# Substitutions in a minibinder against a Candidatus Omnitrophota phosphoesterase

The target is a phosphoesterase from unclassified Candidatus Omnitrophota.

Target sequence: MRIVVISDTHLLEGSVKLPDKLLEDIKNSDMLIHAGDFIELKVFEGLKAIAKDIKAVWGNMDCEDLKKKLPEKEVFKAGKYKVGVMHGSGASGDMVQGLSAVFKNDDLDLVVFGHSHSAFNKKRGAILFFNPGSPTDRVFSKYNSYGIIEIADKIKARIVRL

Starting binder sequence: QLSPRKRRQLRFLFRWYLQRRRDIYQDFLRALGGGDGDGDDDDDVAALFARIPPPDREEALRERFERSRRNFLELIEERLAQ

Modelled complex:
């Protein structure tokens, strides 16, 4: 199973397009995970239309229509692995601790988050914590990125720098 | 001169930038470990001193804000030129 992971796309209608490489990876993947901050409903609908499957949560800057349509957190199975998704809040180090607390009873193998616009790909205990960064943030990010996660007998996750 | 759509987009970008700056600053304060209590009466002096940021932590935040400010102004200029 091949999963494309994005977060913090911060797209306004008609303003910025996702990179073509990212769009091709989404179309060729089995699933898209979006960890929040789209910003507009049309961005979500556009991604849903091109992805074979989508798991998405809202972020702090998402419009009210998205916050009504999407959950704050999502838990699901990908192959034999349990995956949690939540946008998160606070500093990057604090976010891992906070996310561990939020998901403490879910027995997860993988936690996908966003918010910091900073790529993160590190195990903490038995859980892989993964932040894809932002593919579009020109203001606060040092570089743009997205994630590729391949799930087979193991989880293999990498950051793609743009 | 600006279309209603472009005005909405610029207003959103300014609100987003200011909100994100506030969030970053609040995260910075939380990382210092101060302010857990309900108010002045719950805090001791040691807790108040923990809120004073070390100089290297302040400098890192300042550099981040200066960089983001330059990047944001460039983004706004591009949108106005379109």
């Amino acid at each position: 199973m091949r999963i494309v992971v994005i977060s913090d796309t911060h797209l306004l209608e008609g303003s910025v397009k996702l990179p073509d490489k990212l769009l091709e990876d989404i179309k060729n993947s089995d699933m898209l995970i979006h960890a929040g901050d789209f910003i507009e409903l049309k961005v979500f609908e556009g991604l849903k239309a091109i992805a074979k499957d989508i798991k998405a949560v809202w972020g702090n800057m998402d419009c009210e229509d998205l916050k009504k349509k999407l959950p704050e957190k999502e838990v699901f199975k990908a192959g034999k692995y349990k995956v949690g998704v939540m946008h998160g809040s606070g500093a990057s180090g604090d976010m891992v601790q906070g996310l561990s607390a939020v998901f403490k009873n879910d027995d997860l193998d993988l936690v996908v988050f966003g918010h910091s616009h900073s790529a993160f790909n590190k195990k903490r205990g038995a859980i892989l914590f993964f932040n894809p960064g932002s593919p579009t943030d020109r203001v606060f990010s040092k570089y743009n990125s997205y994630g590729i996660i391949e799930i087979a007998d193991k989880i293999k996750a990498r950051i793609v720098r743009l | 001169q600006l279309s209603p759509r472009k005005r909405r987009q610029l207003r959103f970008l300014f609100r987003w930038y200011l909100q994100r700056r506030r969030d970053i600053y609040q995260d910075f304060l939380r990382a210092l470990g101060g302010g857990d209590g309900d108010g002045d009466d719950d805090d001791d002096v040691a807790a108040l001193f923990a809120r004073i940021p070390p100089p290297d932590r302040e400098e890192a935040l300042r550099e981040r804000f200066e960089r983001s400010r330059r990047n944001f102004l460039e983004l706004i200029e591009e949108r106005l030129a379109q």

All structures and binding outcomes described here are computational predictions rather than measurements.

## Round 1

The predicted effect of D27→G, S68→A and E78→D on binding is strongly unfavorable. In the starting design, binder D27 grazes target G90, A91 and H115, S68 rests against target V139 and F140, and E78 forms a salt bridge with target R138. The variant cannot be placed reliably on the target, so its contacts are unknown and no single substitution can be blamed. The starting design remains the current lead.

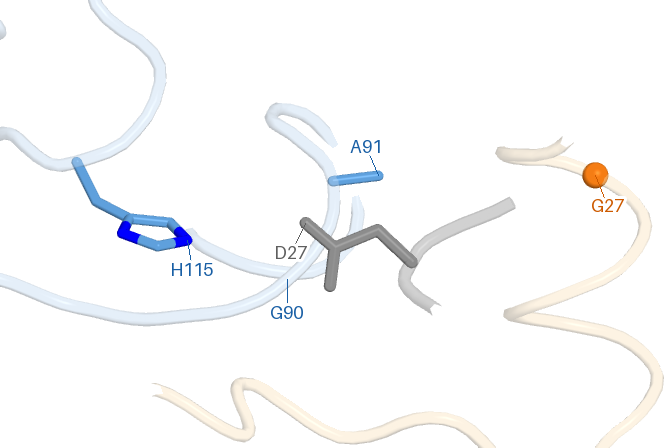
D27→G, with the variant laid onto the earlier pose, showing the old side chain in gray, the new residue in orange and target G90, A91 and H115 in blue. Throughout, dashed lines are the polar contacts of just the one model drawn; the description keeps to bonds found in a majority of the models.

## Round 2

For D27→S, A31→H and R64→Q, the computed effect is about neutral for binding. Binder S27 lies against target A91 and hydrogen-bonds to target D94, which H31 also reaches. Position 64 has no stable contact before or after. The added contacts bring no net benefit, and the substitutions are dropped.

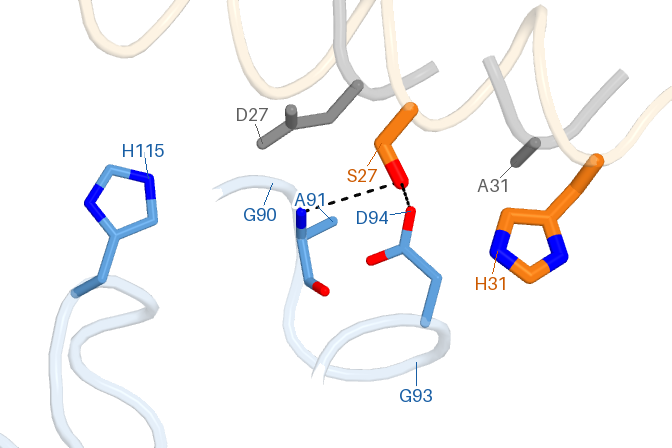
D27→S and A31→H beside target G90, A91, G93, D94 and H115.

## Round 3

With V45→P installed, the binder is expected to bind better. Neither residue makes lasting contact with the target from this position in helix 2. Elsewhere, binder R20 gains packing against target M61 and H117, and D27 gains a hydrogen bond to target H115. Proline restricts the backbone and may help position the binder indirectly, although the contacts do not establish how. This variant becomes the current lead.

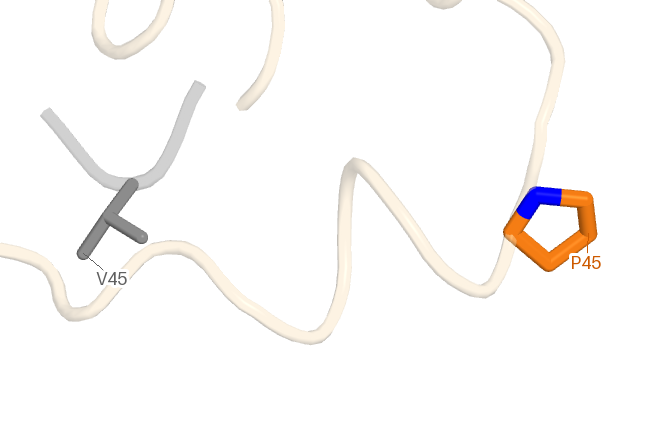
V45→P, with the old binder laid onto the new pose and no target residue near enough to draw.

## Round 4

The prediction is that R20→Q weakens binding. From helix 1, binder R20 hydrogen-bonds to the backbone of target H115 and packs against target M61, H117 and F140. Glutamine keeps the hydrogen bond and the F140 contact but loses the others. The bonds from binder W16 to target H10 and binder D23 to target N60 also disappear. Arginine's length and flat, charged tip probably suit this partly aromatic site better, and R20 is retained.

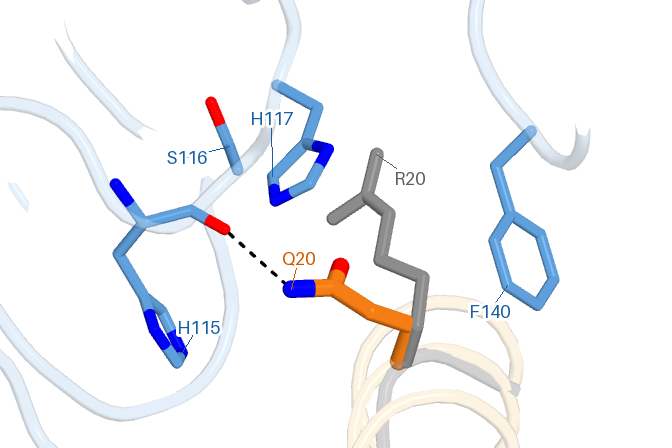
R20→Q near target H115, S116, H117 and F140, with the old binder laid onto the new pose.

## Round 5

The D44→N variant shows essentially unchanged predicted binding. This binder loop position has no persistent target contact with either residue, which may explain why its charge matters little here. Binder R20 exchanges its contact with target M61 for a hydrogen bond to the backbone of target S116. The current lead keeps D44.

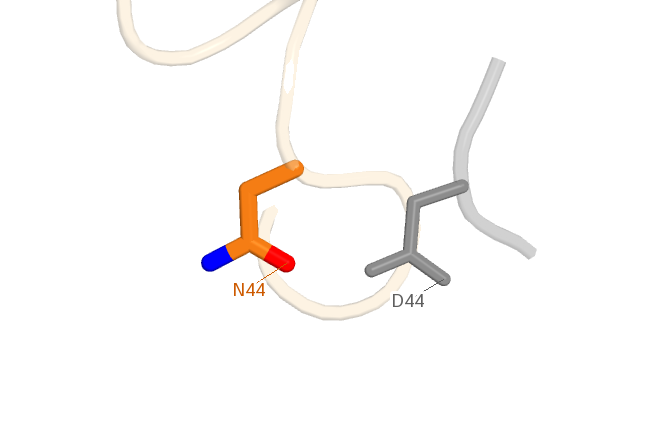
D44→N, with the old binder laid onto the new pose and no target residue within drawing range.

## Round 6

Of the current lead and the L75→T variant, the better predicted binder is the current lead. Binder L75, in helix 3, lightly contacts target R138 and V139, whereas threonine brushes only V139. So small a difference hardly explains the result. Threonine is less hydrophobic and less favorable in a helix, so the cost may lie partly within the binder.

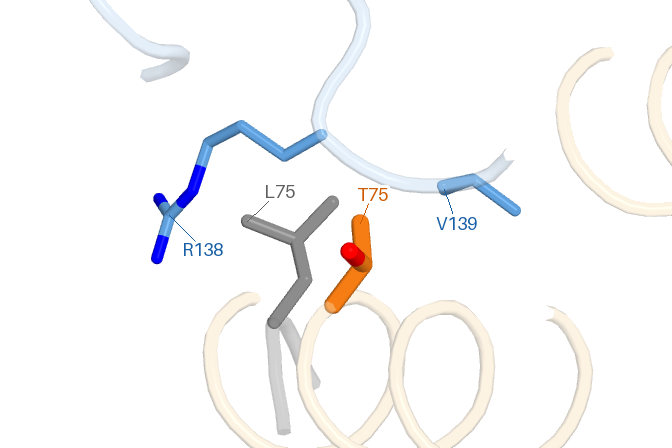
L75→T next to target R138 and V139.

## Round 7

Together, D27→G, D41→L and P55→E have an unfavorable predicted effect on binding. In the current lead, binder D27 hydrogen-bonds to target H115 and the backbone of target G90, while glycine merely skims target A91. Positions 41 and 55 make no stable contact in either design. The binder shifts, losing the bond from W16 to target H10 and the packing of Q19 and R20 on target M61. Loss of the aspartate is a plausible but unisolated cause, and the set is discarded.

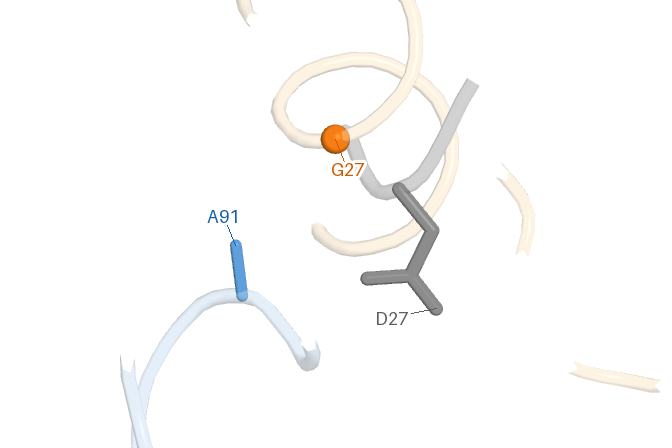
D27→G near target A91, with the old binder laid onto the new pose.

## Round 8

For W16→Y, A31→M and N71→W, the computed effect is strongly unfavorable for binding. Binder W16 ordinarily hydrogen-bonds to target H10 and lies among target H10, M61, V139 and F140. Binder N71 bonds to the backbone of target V139, and A31 only grazes target A91 and D94. The variant has no dependable pose. Altering both bonding residues at once may be too disruptive, but their contributions cannot be separated. The current lead stands.

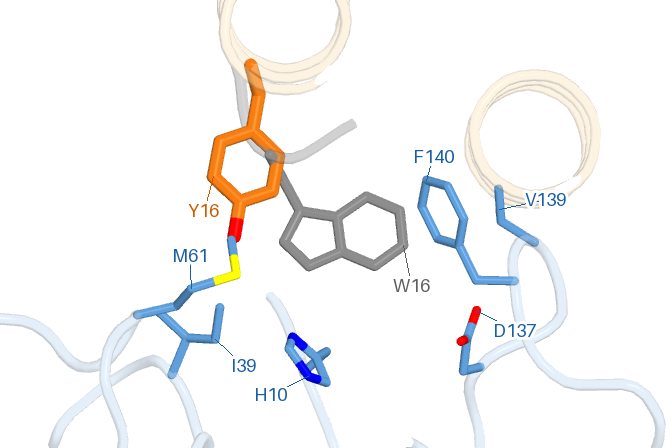
W16→Y among target H10, I39, M61, D137, V139 and F140, with the variant laid onto the earlier pose.

## Round 9

With Q19→S, D23→Q and R64→H installed, the binder is expected to be inferior. Binder Q19 packs against target M61, whereas the shorter serine just reaches target N60. Binder D23 hydrogen-bonds to N60, but glutamine bonds to target H115 instead. Position 64 remains marginal near target F140. As the pose moves, binder R20 loses its contacts with target M61, H115 and H117, which may contribute to the decline. None of the substitutions is kept.

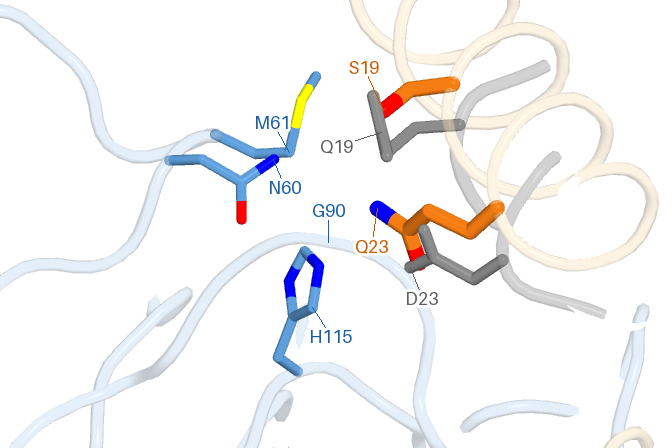
D23→Q and Q19→S near target N60, M61, G90 and H115, with the old binder laid onto the new pose.

## Round 10

D23→E is predicted to weaken binding. The charge is preserved, but the longer binder side chain leaves target N60 to bond with target H115 and lie against target G90. The binder is displaced, and its bonds from W16 to target H10 and from R20 to the H115 backbone are lost. Glutamine makes the same switch to H115 in round 9, suggesting that length matters here. D23 is retained.

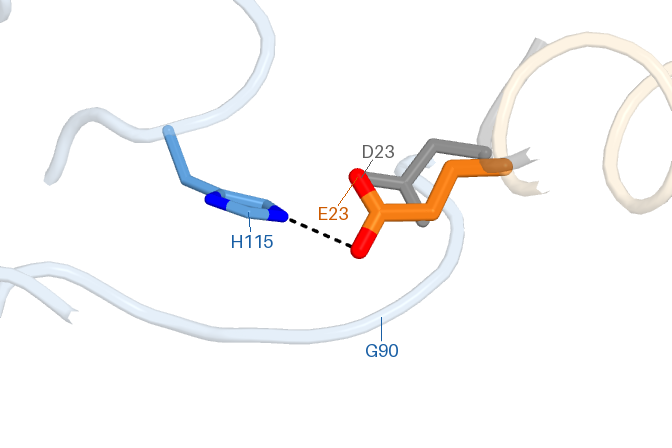
D23→E beside target G90 and H115, with the old binder laid onto the new pose.

## Round 11

The variant carrying F12→N, L13→M and L75→Y shows poorer predicted binding. Binder F12 packs against target L12 and I39, while asparagine gives up both and only brushes target M61. Binder M13 preserves leucine's contact with target L12, and Y75 extends to target H10 and L12 without packing firmly. In the shifted pose, binder W16 again loses its bond to H10. The responsible substitution is unclear, and all are rejected.

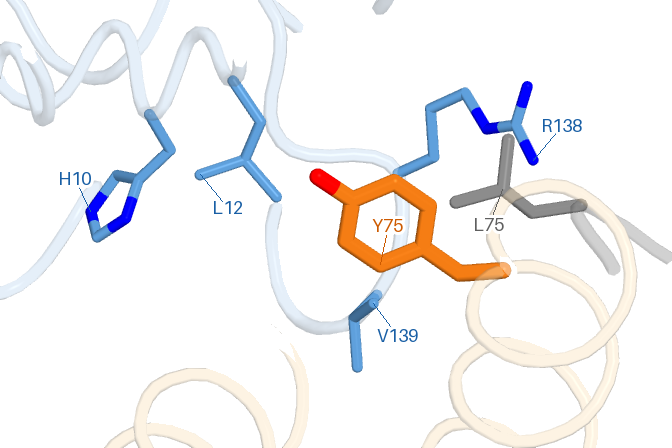
L75→Y near target H10, L12, R138 and V139.

## Round 12

Between the current lead and the W16→N variant, the prediction favors the current lead. Asparagine still hydrogen-bonds to target H10 but loses all of the packing that binder W16 makes against target H10, M61, V139 and F140. The hydrogen bond alone therefore seems insufficient. Tryptophan's value probably lies in combining a donor with a broad ring system that covers this largely hydrophobic patch.

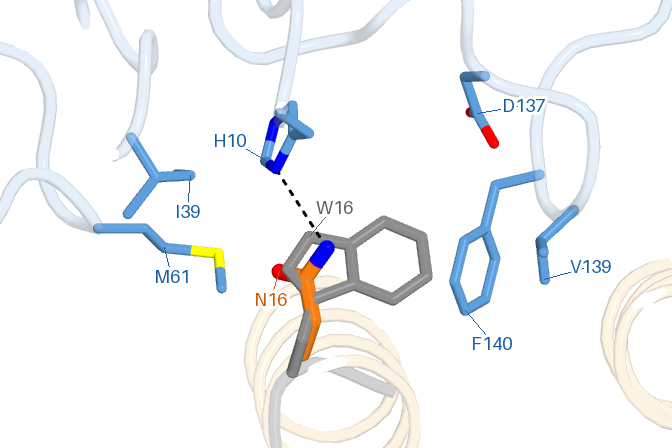
W16→N among target H10, I39, M61, D137, V139 and F140.

## Round 13

The predicted effect of Q19→V, R20→E and E78→K on binding is severely unfavorable. The set replaces binder Q19, which packs on target M61, and reverses the charges of binder R20 and E78. Glutamate cannot donate arginine's hydrogen bond to the target H115 backbone, and lysine could be repelled by target R138, the salt-bridge partner of E78. These explanations remain conjecture because no credible pose emerges. The current lead is unchanged.

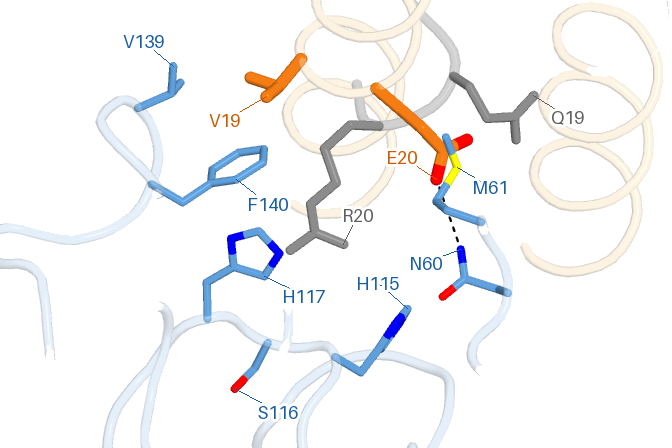
R20→E and Q19→V near target N60, M61, H115, S116, H117, V139 and F140.

## Round 14

For S68→A alone, the computed effect is about neutral for binding. At this helix 3 position of the binder, alanine packs against target V139 and F140 as serine does, so the hydroxyl appears dispensable. This suggests that the large loss in round 1 owes more to the other substitutions, or to their combination. The current lead keeps S68.

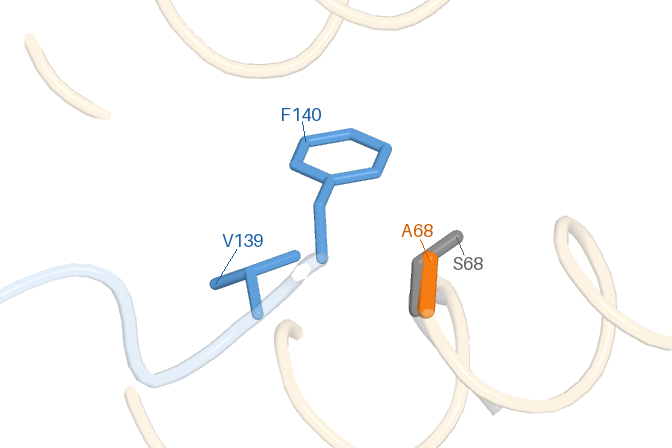
S68→A against target V139 and F140.

## Round 15

With D27→N installed, the binder is expected to bind less well. Despite its similar size, asparagine loses aspartate's hydrogen bonds to target G90 and H115 and only skims target A91, S92 and G93. The pose shifts, separating binder Q19 and R20 from target M61. The carboxylate may be the better acceptor in this arrangement, although serine is tolerated alongside other changes in round 2, before the H115 bond appears. D27 stays.

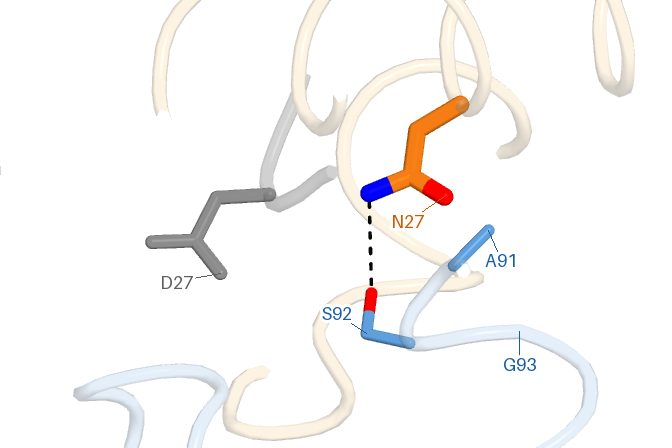
D27→N near target A91, S92 and G93, with the old binder laid onto the new pose.

## Round 16

The calculation indicates that R30→M, R67→N and F72→Y together weaken binding. Binder M30 gains packing on target G93 and D94, N67 loses arginine's faint contact with target K142, and Y72 rests on target V139 as phenylalanine does. The binder moves, losing the W16 bond to target H10 and the Q19 and R20 contacts with target M61. The new peripheral contact apparently fails to compensate, and the set is not adopted.

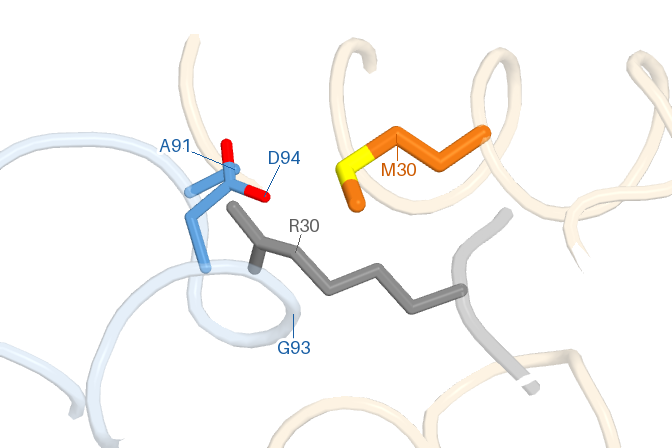
R30→M beside target A91, G93 and D94, with the old binder laid onto the new pose.

## Round 17

The variant with F12→A, D41→N and R64→F shows better predicted binding. Binder A12 gives up phenylalanine's packing on target L12 and I39, keeping only a glancing contact with L12, and N41 now brushes target K122. Binder F64 packs against target F140, which arginine only grazes, plausibly because the two aromatic rings suit each other. In the shifted pose, binder W16 reaches target L12, R21 packs on target F140, and D38 forms a salt bridge with target R124. No substitution can be credited individually, and all three enter the current lead.

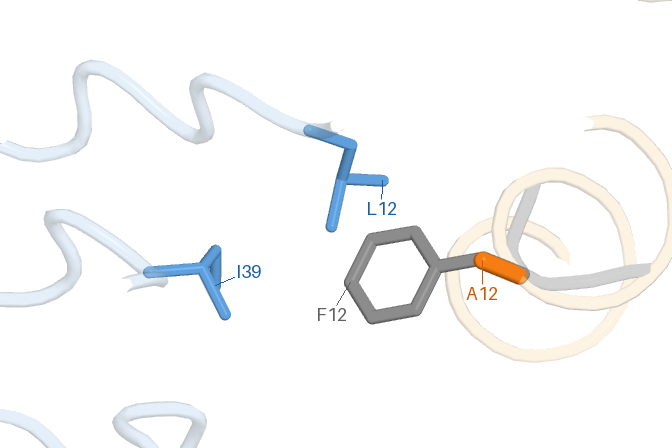
F12→A next to target L12 and I39.

## Final design

The best design overall carries F12→A, D41→N, V45→P and R64→F. It is predicted to bind far better than the starting design, and its interface is modelled with confidence.

Final binder sequence: QLSPRKRRQLRALFRWYLQRRRDIYQDFLRALGGGDGDGDNDDDPAALFARIPPPDREEALREFFERSRRNFLELIEERLAQ

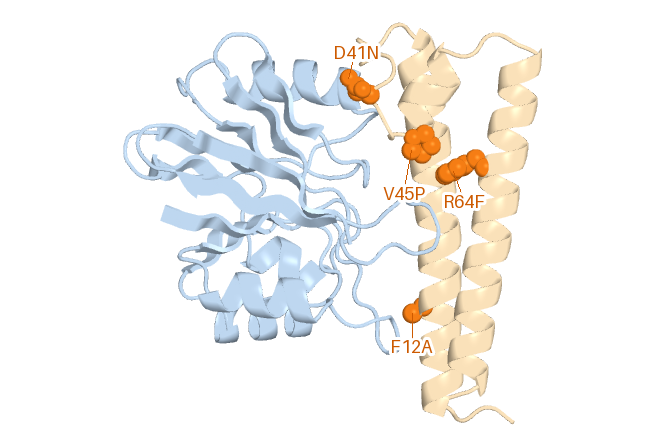
The final complex, with the target in pale blue, the binder in pale orange and side chains that differ from the start as orange spheres.

## What the predictions favor

The predictions favor nonpolar and aromatic surface around target V139 and F140, supplied by binder W16, Y17, I24, F64 and F72, with a small residue sufficient at 68. They prefer tryptophan at binder position 16 and arginine at 20, where smaller amides preserve hydrogen bonds but lose packing. Aspartate is favored at 23, facing target N60, and at 27, facing target G90 and H115. Away from the target, the binder benefits from proline at 45.

The final model also pairs binder R5 with target E13, E78 with target R138, D38 with target K122 and R124, and D43 with target K142, while binder N71 bonds to the target V139 backbone. None of these pairings is tested in isolation.

The predictions argue against shrinking binder W16 or R20, lengthening D23, neutralizing D27 to asparagine and replacing L75 with threonine. They also discourage gaining peripheral contacts at the expense of the central ones around target H10, M61 and H115.